The target is a SWIM-type domain-containing protein from a Planctomycetaceae bacterium. Its site is a mostly helical surface that mixes hydrophobic and charged side chains, and a 93-residue minibinder lies against it.

Target sequence: MNRSVLELHLMGAFNRTRAKQAEVEAKVAAGQCLIDGCTCKPRSRGLCDHHRMLFYYELRHLDTPEERAKFEADQVRDGKILLPGESVKTKRRARSPFTKVG

Starting binder: SRELYKENRRGVQELIKILEKYLKLLPDDDPDKPFYKKILEELRKEDKYYKEIIKDPNAPDEEEYLKIEIEKNKVYIKELKAKIKALEAKQAQ

In silico complex, binder last:
Amino acid sequence: MNRSVLELHLMGAFNRTRAKQAEVEAKVAAGQCLIDGCTCKPRSRGLCDHHRMLFYYELRHLDTPEERAKFEADQVRDGKILLPGESVKTKRRARSPFTKVG
Amino acid sequence: SRELYKENRRGVQELIKILEKYLKLLPDDDPDKPFYKKILEELRKEDKYYKEIIKDPNAPDEEEYLKIEIEKNKVYIKELKAKIKALEAKQAQ
């Protein structure tokens, strides 16, 4: 079976442990950067501007699309960045169990 | 960077089309079918993300990342098209 390395990052979120997924969800709900110890507001994909630029720096310095896909997949699995698709899940704040009376 | 977001979204939309075709060609009992259904689901979420971020006047500057993603999508599109062509040739025999 010859699966593409380029698909790996899309599976990264499925490879998170339950504990890591719960941590990610808690930080997203709290409006917190995903990087451990960071208190900044996320700018994109769960990362503040500082950590976002570090992520791009690391990607830029890898030599092949395969290495970049693997690096990104590992960071997604480890709860250090969201997939772009995860960024659209907070259409409505999940903190209220009650539908607004219209 | 808005034009790069749009270009990346077009790549994602093309991948969705190709993967939908590939899934229709795969036998229902193919062990890879559930895997590719998950990939398709994630790509549809990415399409929605890019649809919204293109409209966002405060979208972050991600020019370098988007260039990396656009190139990656082109490679992946080629790979999927080759898989479809091989499968179609096999089924025609």
């Amino acid at each position: 079976m010859n699966r593409s390395v380029l698909e790996l990052h899309l599976m990264g979120a499925f490879n998170r442990t339950r504990a890591k997924q719960a941590e990610v969800e808690a930080k997203v709900a709290a409006g917190q950067c995903l990087i451990d110890g960071c208190t900044c507001k996320p700018r994109s994909r769960g990362l503040c501007d500082h950590h976002r630029m570090l992520f791009y720096y690391e990607l830029r310095h890898l030599d092949t699309p395969e290495e970049r896909a693997k690096f990104e997949a590992d960071q997604v699995r480890d709860g250090k960045i969201l997939l772009p698709g995860e960024s659209v899940k907070t259409k409505r704040r999940a903190r209220s169990p009650f539908t607004k009376v219209g | 960077s808005r034009e790069l977001y749009k270009e990346n979204r077009r790549g994602v939309q093309e991948l969705i089309k190709i993967l939908e075709k590939y899934l229709k060609l795969l036998p229902d009992d193919d062990p890879d079918k559930p895997f590719y259904k998950k990939i398709l689901e994630e790509l549809r979420k990415e399409d929605k993300y890019y649809k919204e971020i293109i409209k966002d006047p405060n979208a972050p500057d991600e020019e370098e990342y988007l260039k990396i993603e656009i190139e990656k999508n082109k490679v992946y599109i080629k790979e999927l098209k080759a898989k479809i062509k091989a499968l179609e040739a096999k089924q025609a025999q």

The binder's second helix covers target L10, M11 and F14, while its third runs past target L6, H9, Y56 and L59. All structures and binding outcomes here are computed predictions, not measurements. Each variant mutates the incumbent, the best binder so far.

Q: With Y76S, does the binder become less sticky toward the target?

A: No, it is predicted to become stickier. In the third helix, Y76 lies against target L6 and E7 and hydrogen-bonds to E7. Serine keeps touching L6 and bonds to its backbone instead. Binder I39 now reaches target L6 and binder E46 bonds to target H9, although a salt bridge to target R3 goes. The smaller side chain may let the helices settle differently. Y76S is carried forward.

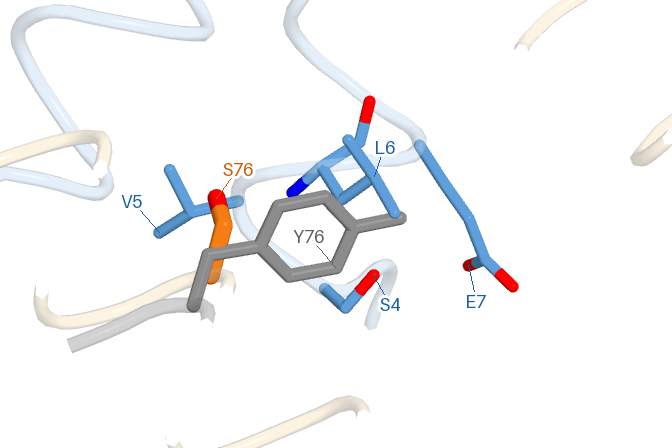
Y76S near target L6 and E7, with the old side chain gray, the new one orange and target residues blue. The close-ups each come from a single predicted structure, whose polar contacts are dashed; the text follows the consensus of the predictions, so the two can differ.

Q: Could E46Q boost the binder's affinity?

A: No, it likely reduces modelled binding. In the second helix, E46 touches target H9 and P84 and hydrogen-bonds to H9. Glutamine retains only the P84 contact. Losing hold of the histidine may contribute, and the incumbent stays.

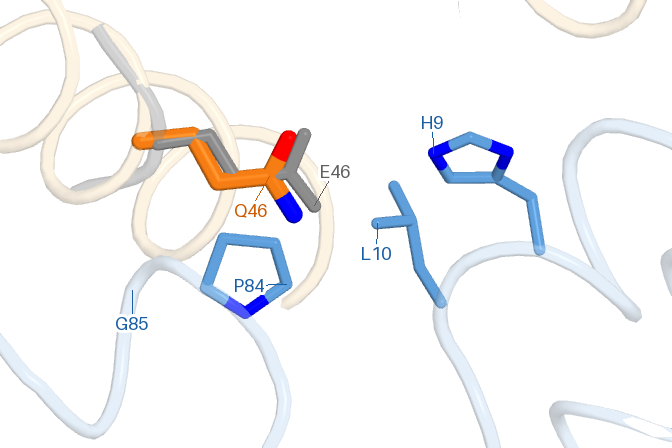
E46Q beside target H9 and P84.

Q: Does binding get worse or better with E69Y and V75Q?

A: Worse, by prediction. Both sit in the third helix. E69 lies near the like-charged target E72, whereas tyrosine hydrogen-bonds to target R45 and E72 and rests against Y56. Q75 trades valine's contact with target P65 for a hydrogen bond to target E66. These changes look reasonable, but binder E46 loses its bond to target H9 and binder K48 leaves target V88. Neither mutation can be blamed alone, and the pair is dropped.

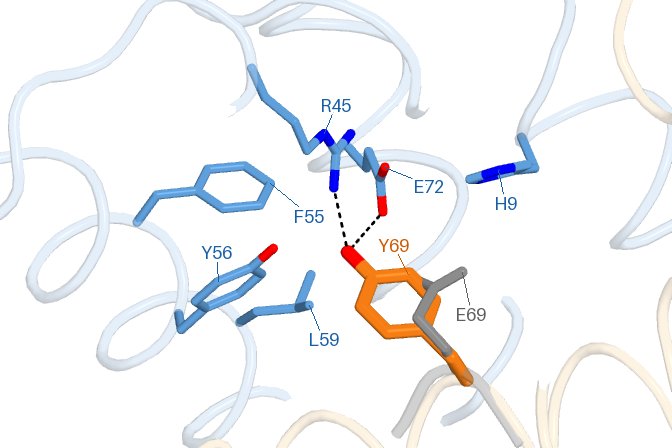
E69Y among target R45, Y56 and E72.

Q: Would Y65H with E79N be a gain or a loss?

A: A predicted loss. Near the start of the third helix, Y65 hydrogen-bonds to target R45 and covers Y56 and L59; the smaller histidine engages only Y56. Farther along, E79 bonds to the backbone of target V5, while asparagine only grazes S4 and V5. Shorter reach at either position could explain the result, and neither mutation is kept.

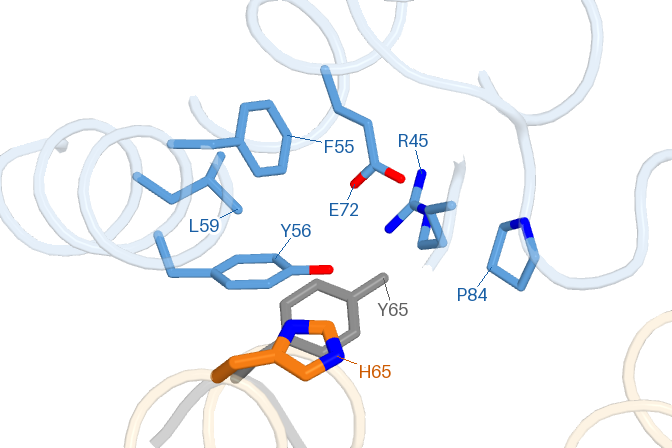
Y65H near target R45, Y56 and L59.

Q: If I introduce K38F, does binding go down?

A: No, predicted binding holds about steady. K38, in the second helix, lies against target F14, and phenylalanine extends that contact to A13. Binder D32 regains its salt bridge to target R3, but binder E46 loses its bond to target H9. These shifts may cancel, and the incumbent stays.

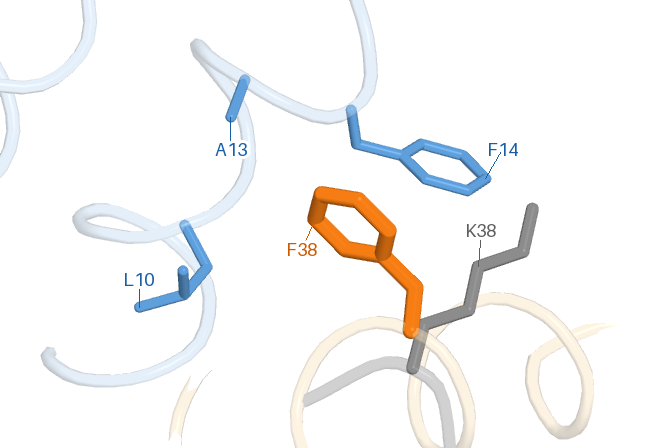
K38F beside target A13 and F14.

Q: With K38F and E69Y together, is the binder less sticky?

A: No, it is predicted to be much stickier. F38 again covers target A13 and F14. Y69 removes an acid from beside target E72, hydrogen-bonds to that residue and R45, and touches target L59. Since K38F alone is level, adding E69Y makes the difference in this background, plausibly by replacing repulsion with bonding and packing. The bond from binder E46 to target H9 disappears here too, so it is not essential. Both mutations are carried forward.

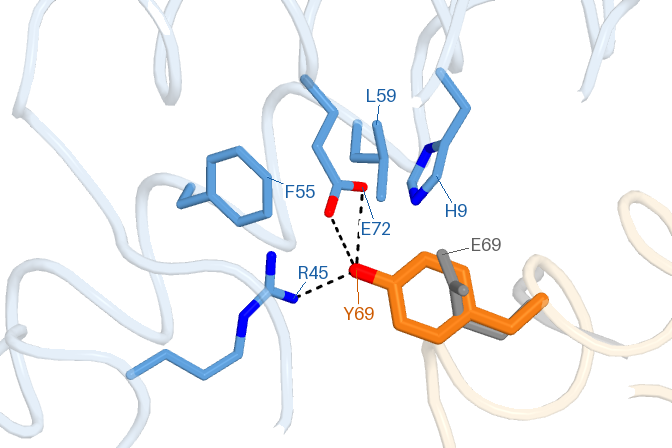
E69Y near target R45, L59 and E72.

Q: Could L15I, Y36K, E46R and V75Q together boost affinity?

A: Yes, they likely boost modelled binding. Position 15, in the first helix, only brushes target L6 with either side chain. In the second helix, K36 replaces tyrosine's hydrogen bond to target E7 with a salt bridge, despite lying near the positive target R3. E46 has little contact left, whereas the longer arginine bonds to target H9 and lies against P84. Q75 adds a bond to target E66 and contact with P65. The credit cannot be divided, and all four enter the incumbent.

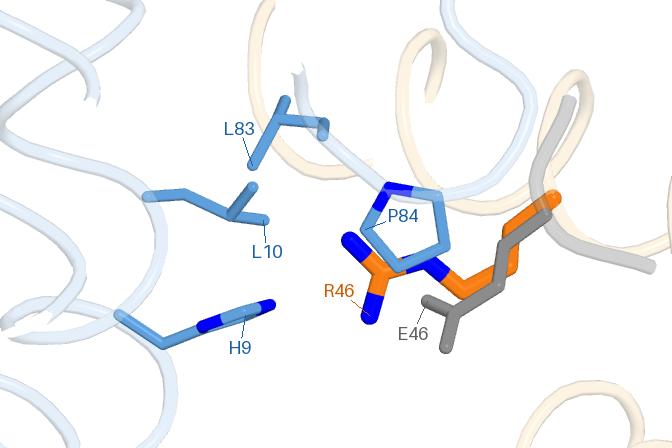
E46R beside target H9 and P84.

Q: Does binding get worse or better with F35R, I68M, Y69K and K72D?

A: Far worse in the prediction, with no reliable bound arrangement. In the incumbent, F35 spreads over target R3, E7, L10, M11 and F14, I68 touches target L59 and R68, Y69 bonds to target E72, and K72 bonds to target H9. Putting charges in place of two aromatic rings and reversing another charge probably disrupts both helices' contacts, though no single cause is isolated. The variant is discarded.

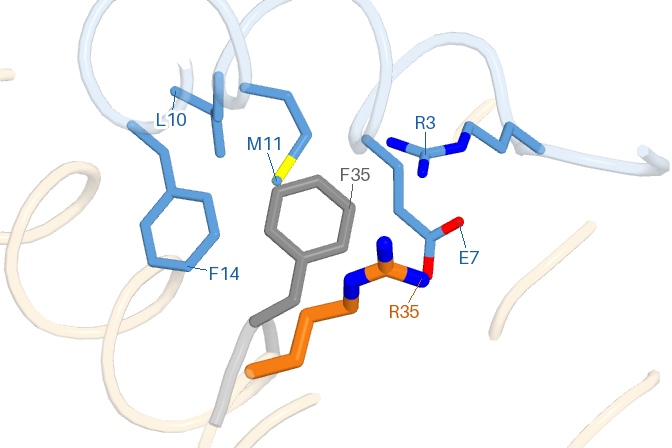
F35R near target E7, L10, M11 and F14.

Q: Would E42S be a gain or a loss?

A: Neither, as predicted binding is about the same. Glutamate and serine both touch target L10 from the second helix, suggesting that this position needs neither length nor charge. Elsewhere, binder E62 gains contact with target Y56 and binder E64 loses its salt bridge to target R60. The incumbent keeps E42.

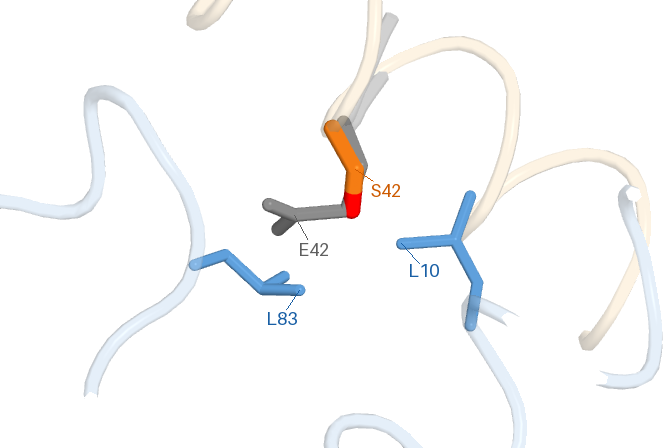
E42S near target L10 and L83.

Q: If I introduce F35Y, F38I, E62Y and I68P, does binding go down?

A: Yes, predicted binding drops sharply, and no convincing complex forms. The mutations alter both phenylalanines over target F14, remove the salt bridge from loop residue E62 to target R52, and put a helix-breaking proline where I68 meets target L59. Any of these could be responsible, and none is kept.

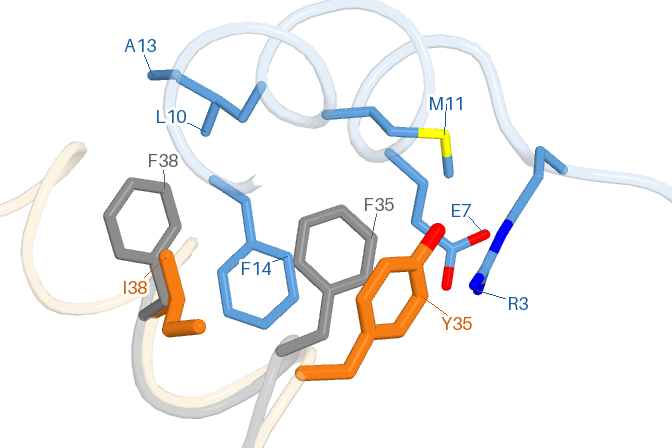
F35Y and F38I laid onto the earlier design's pose, near target L10, M11, A13 and F14.

Q: With I39K and R46I, does the binder become less sticky?

A: Yes, far less by prediction, and its placement becomes uncertain. I39 sits against target L6, E7 and L10, so lysine would bring a charge up to two leucines. Isoleucine at 46 cannot make arginine's hydrogen bond to target H9. Either mismatch may matter, and the incumbent stays.

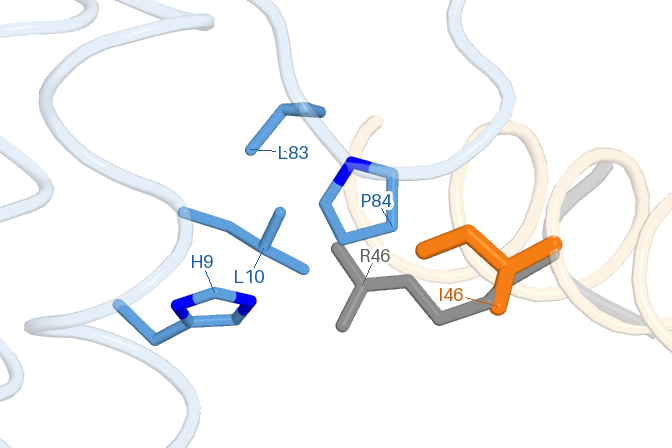
R46I laid onto the earlier design's pose, near target H9 and P84.

Q: Could K36A boost affinity?

A: No, it likely reduces modelled binding greatly. Alanine gives up the salt bridge to target E7 and makes no lasting contact, and binder R46 also lets go of target H9. Both tyrosine and lysine reach E7, so a polar link to that acid appears to outweigh relief from the nearby positive target R3. K36 stays.

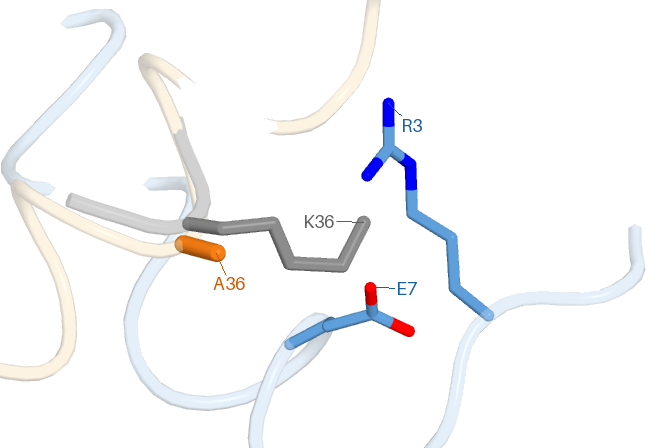
K36A beside target R3 and E7.

Q: Does binding get worse or better with D32L and L43E?

A: Much worse, according to the model. Both lie in the second helix. Leucine at 32 loses the salt bridge to target R3 and finds no stable partner, while glutamate at 43 still touches target L6 but sets a charge against a hydrophobic side chain. Binder F35 also slips off target R3 and L10. The two effects are not separated, and both mutations are dropped.

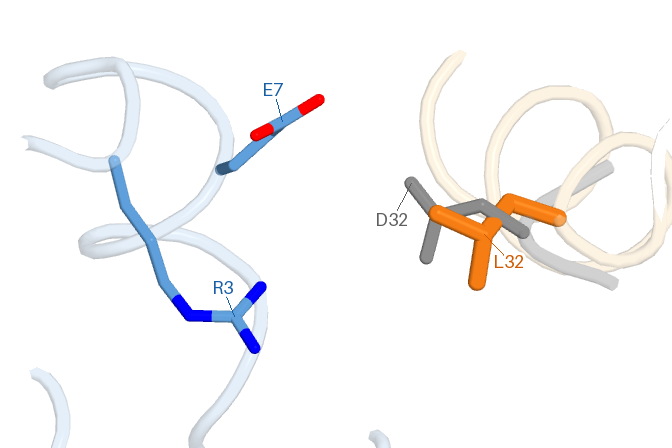
D32L near target R3 and E7.

Q: Would E62Q be a gain or a loss?

A: A large predicted loss, leaving no dependable binding mode. E62, in the loop before the third helix, forms a salt bridge with target R52. Glutamine has nearly the same shape but is neutral, which points to the charge as what holds this end in place. E62 stays.

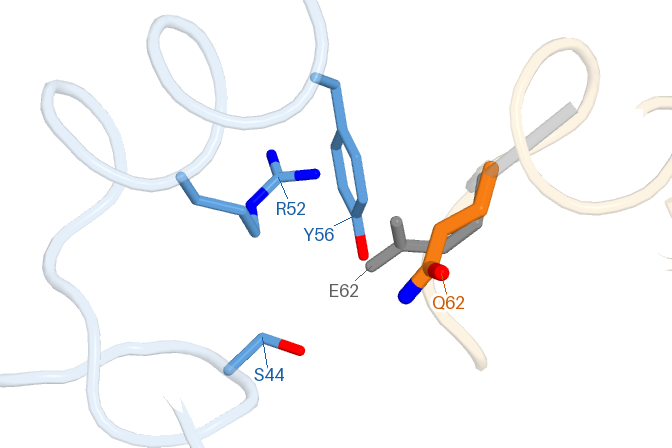
E62Q laid onto the earlier design's pose, near target S44, R52 and Y56.

Q: If I introduce F38L, does binding go down?

A: Yes, predicted binding falls steeply, and the complex cannot be placed with confidence. Leucine is hydrophobic but lacks the broad ring that covers target A13 and F14. Lysine serves about as well as phenylalanine in an earlier background, so reach may matter, or the present interface may have come to rely on the ring. F38 stays.

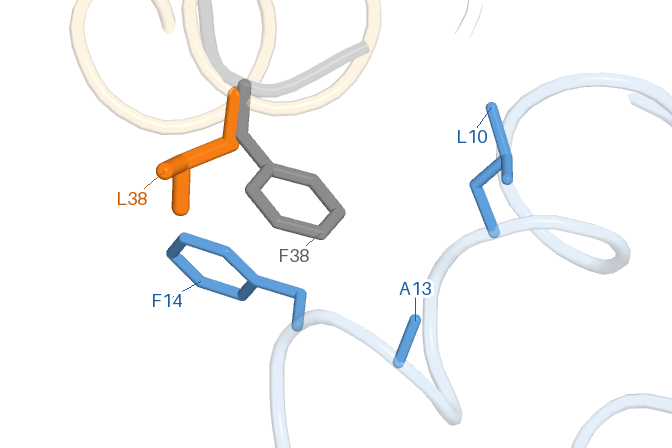
F38L laid onto the earlier design's pose, near target A13 and F14.

Q: With F38L and E79Y, is the binder less sticky?

A: Yes, it is predicted to be far less sticky, without a trustworthy docking position. Tyrosine would remove an acid near target E66, but it replaces the side chain that bonds to the backbone of target V5. F38L alone is similarly damaging, so all we learn of E79Y is that it offers no rescue. Neither is kept.

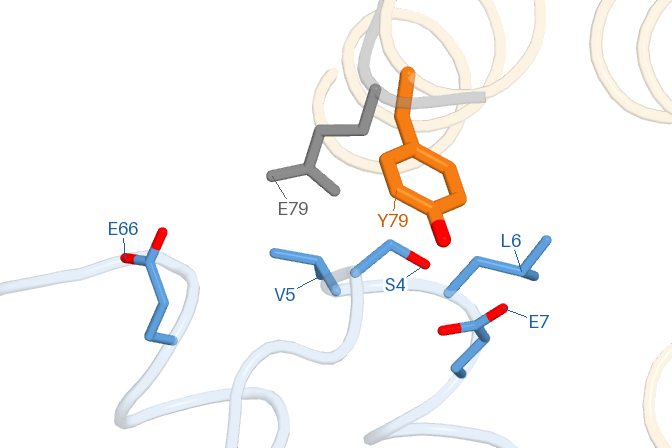
E79Y near target S4, V5 and E66.

Q: Could F35L with F38A boost affinity?

A: No, modelled binding is likely much weaker, and no credible complex emerges. Both rings over target L10, M11, A13 and F14 give way to smaller side chains, probably leaving that patch poorly covered. Because position 38 is already sensitive, the share due to F35L is unknown. The incumbent stays.

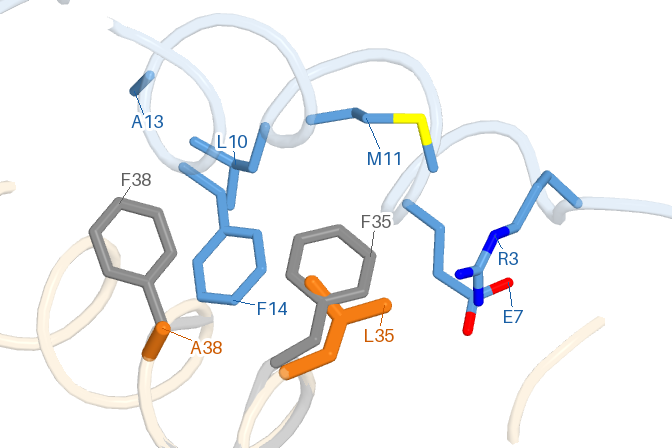
F35L and F38A laid onto the earlier design's pose, near target L10, M11, A13 and F14.

The best design overall carries L15I, Y36K, K38F, E46R, E69Y, V75Q and Y76S. It has a confidently modelled interface and is predicted to bind far better than the starting binder.

Final binder: SRELYKENRRGVQEIIKILEKYLKLLPDDDPDKPFKKFILEELRKRDKYYKEIIKDPNAPDEEEYLKIYIEKNKQSIKELKAKIKALEAKQAQ

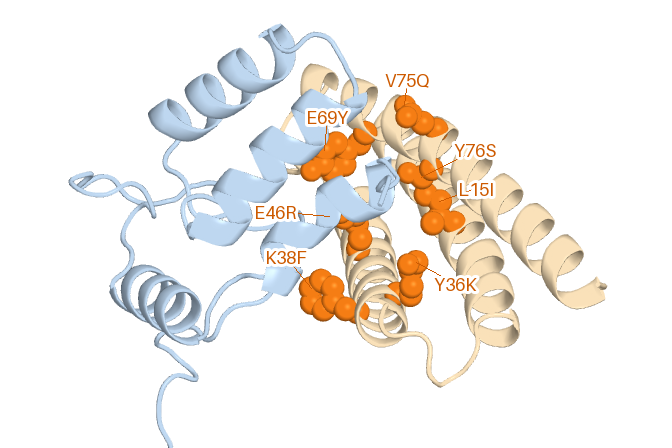
The whole final complex, with the target pale blue, the binder pale orange and side chains that differ from the start as orange spheres.

The predictions favor a hydrophobic face on the binder's second helix, with F35 and F38 over the patch around target F14, and I39 and L43 against target L6. They also favor charged partners around it: binder K36 for target E7, E62 for target R52 and, less certainly, D32 for target R3. Single mutations directly support F38, K36 and E62, while position 42 tolerates serine.

On the third helix, the models prefer a hydrogen-bonding tyrosine at 69 facing target E72 and a small serine at 76. Binder Y65 against target Y56, R46 and K72 at target H9, Q75 at target E66 and E79 at target V5 also fit, though their evidence comes from combined mutations. The predictions argue against shrinking the aromatic side chains over the hydrophobic patch, placing charges against the target's leucines, putting an acid beside target E72, or removing the salt bridges to target E7 and R52.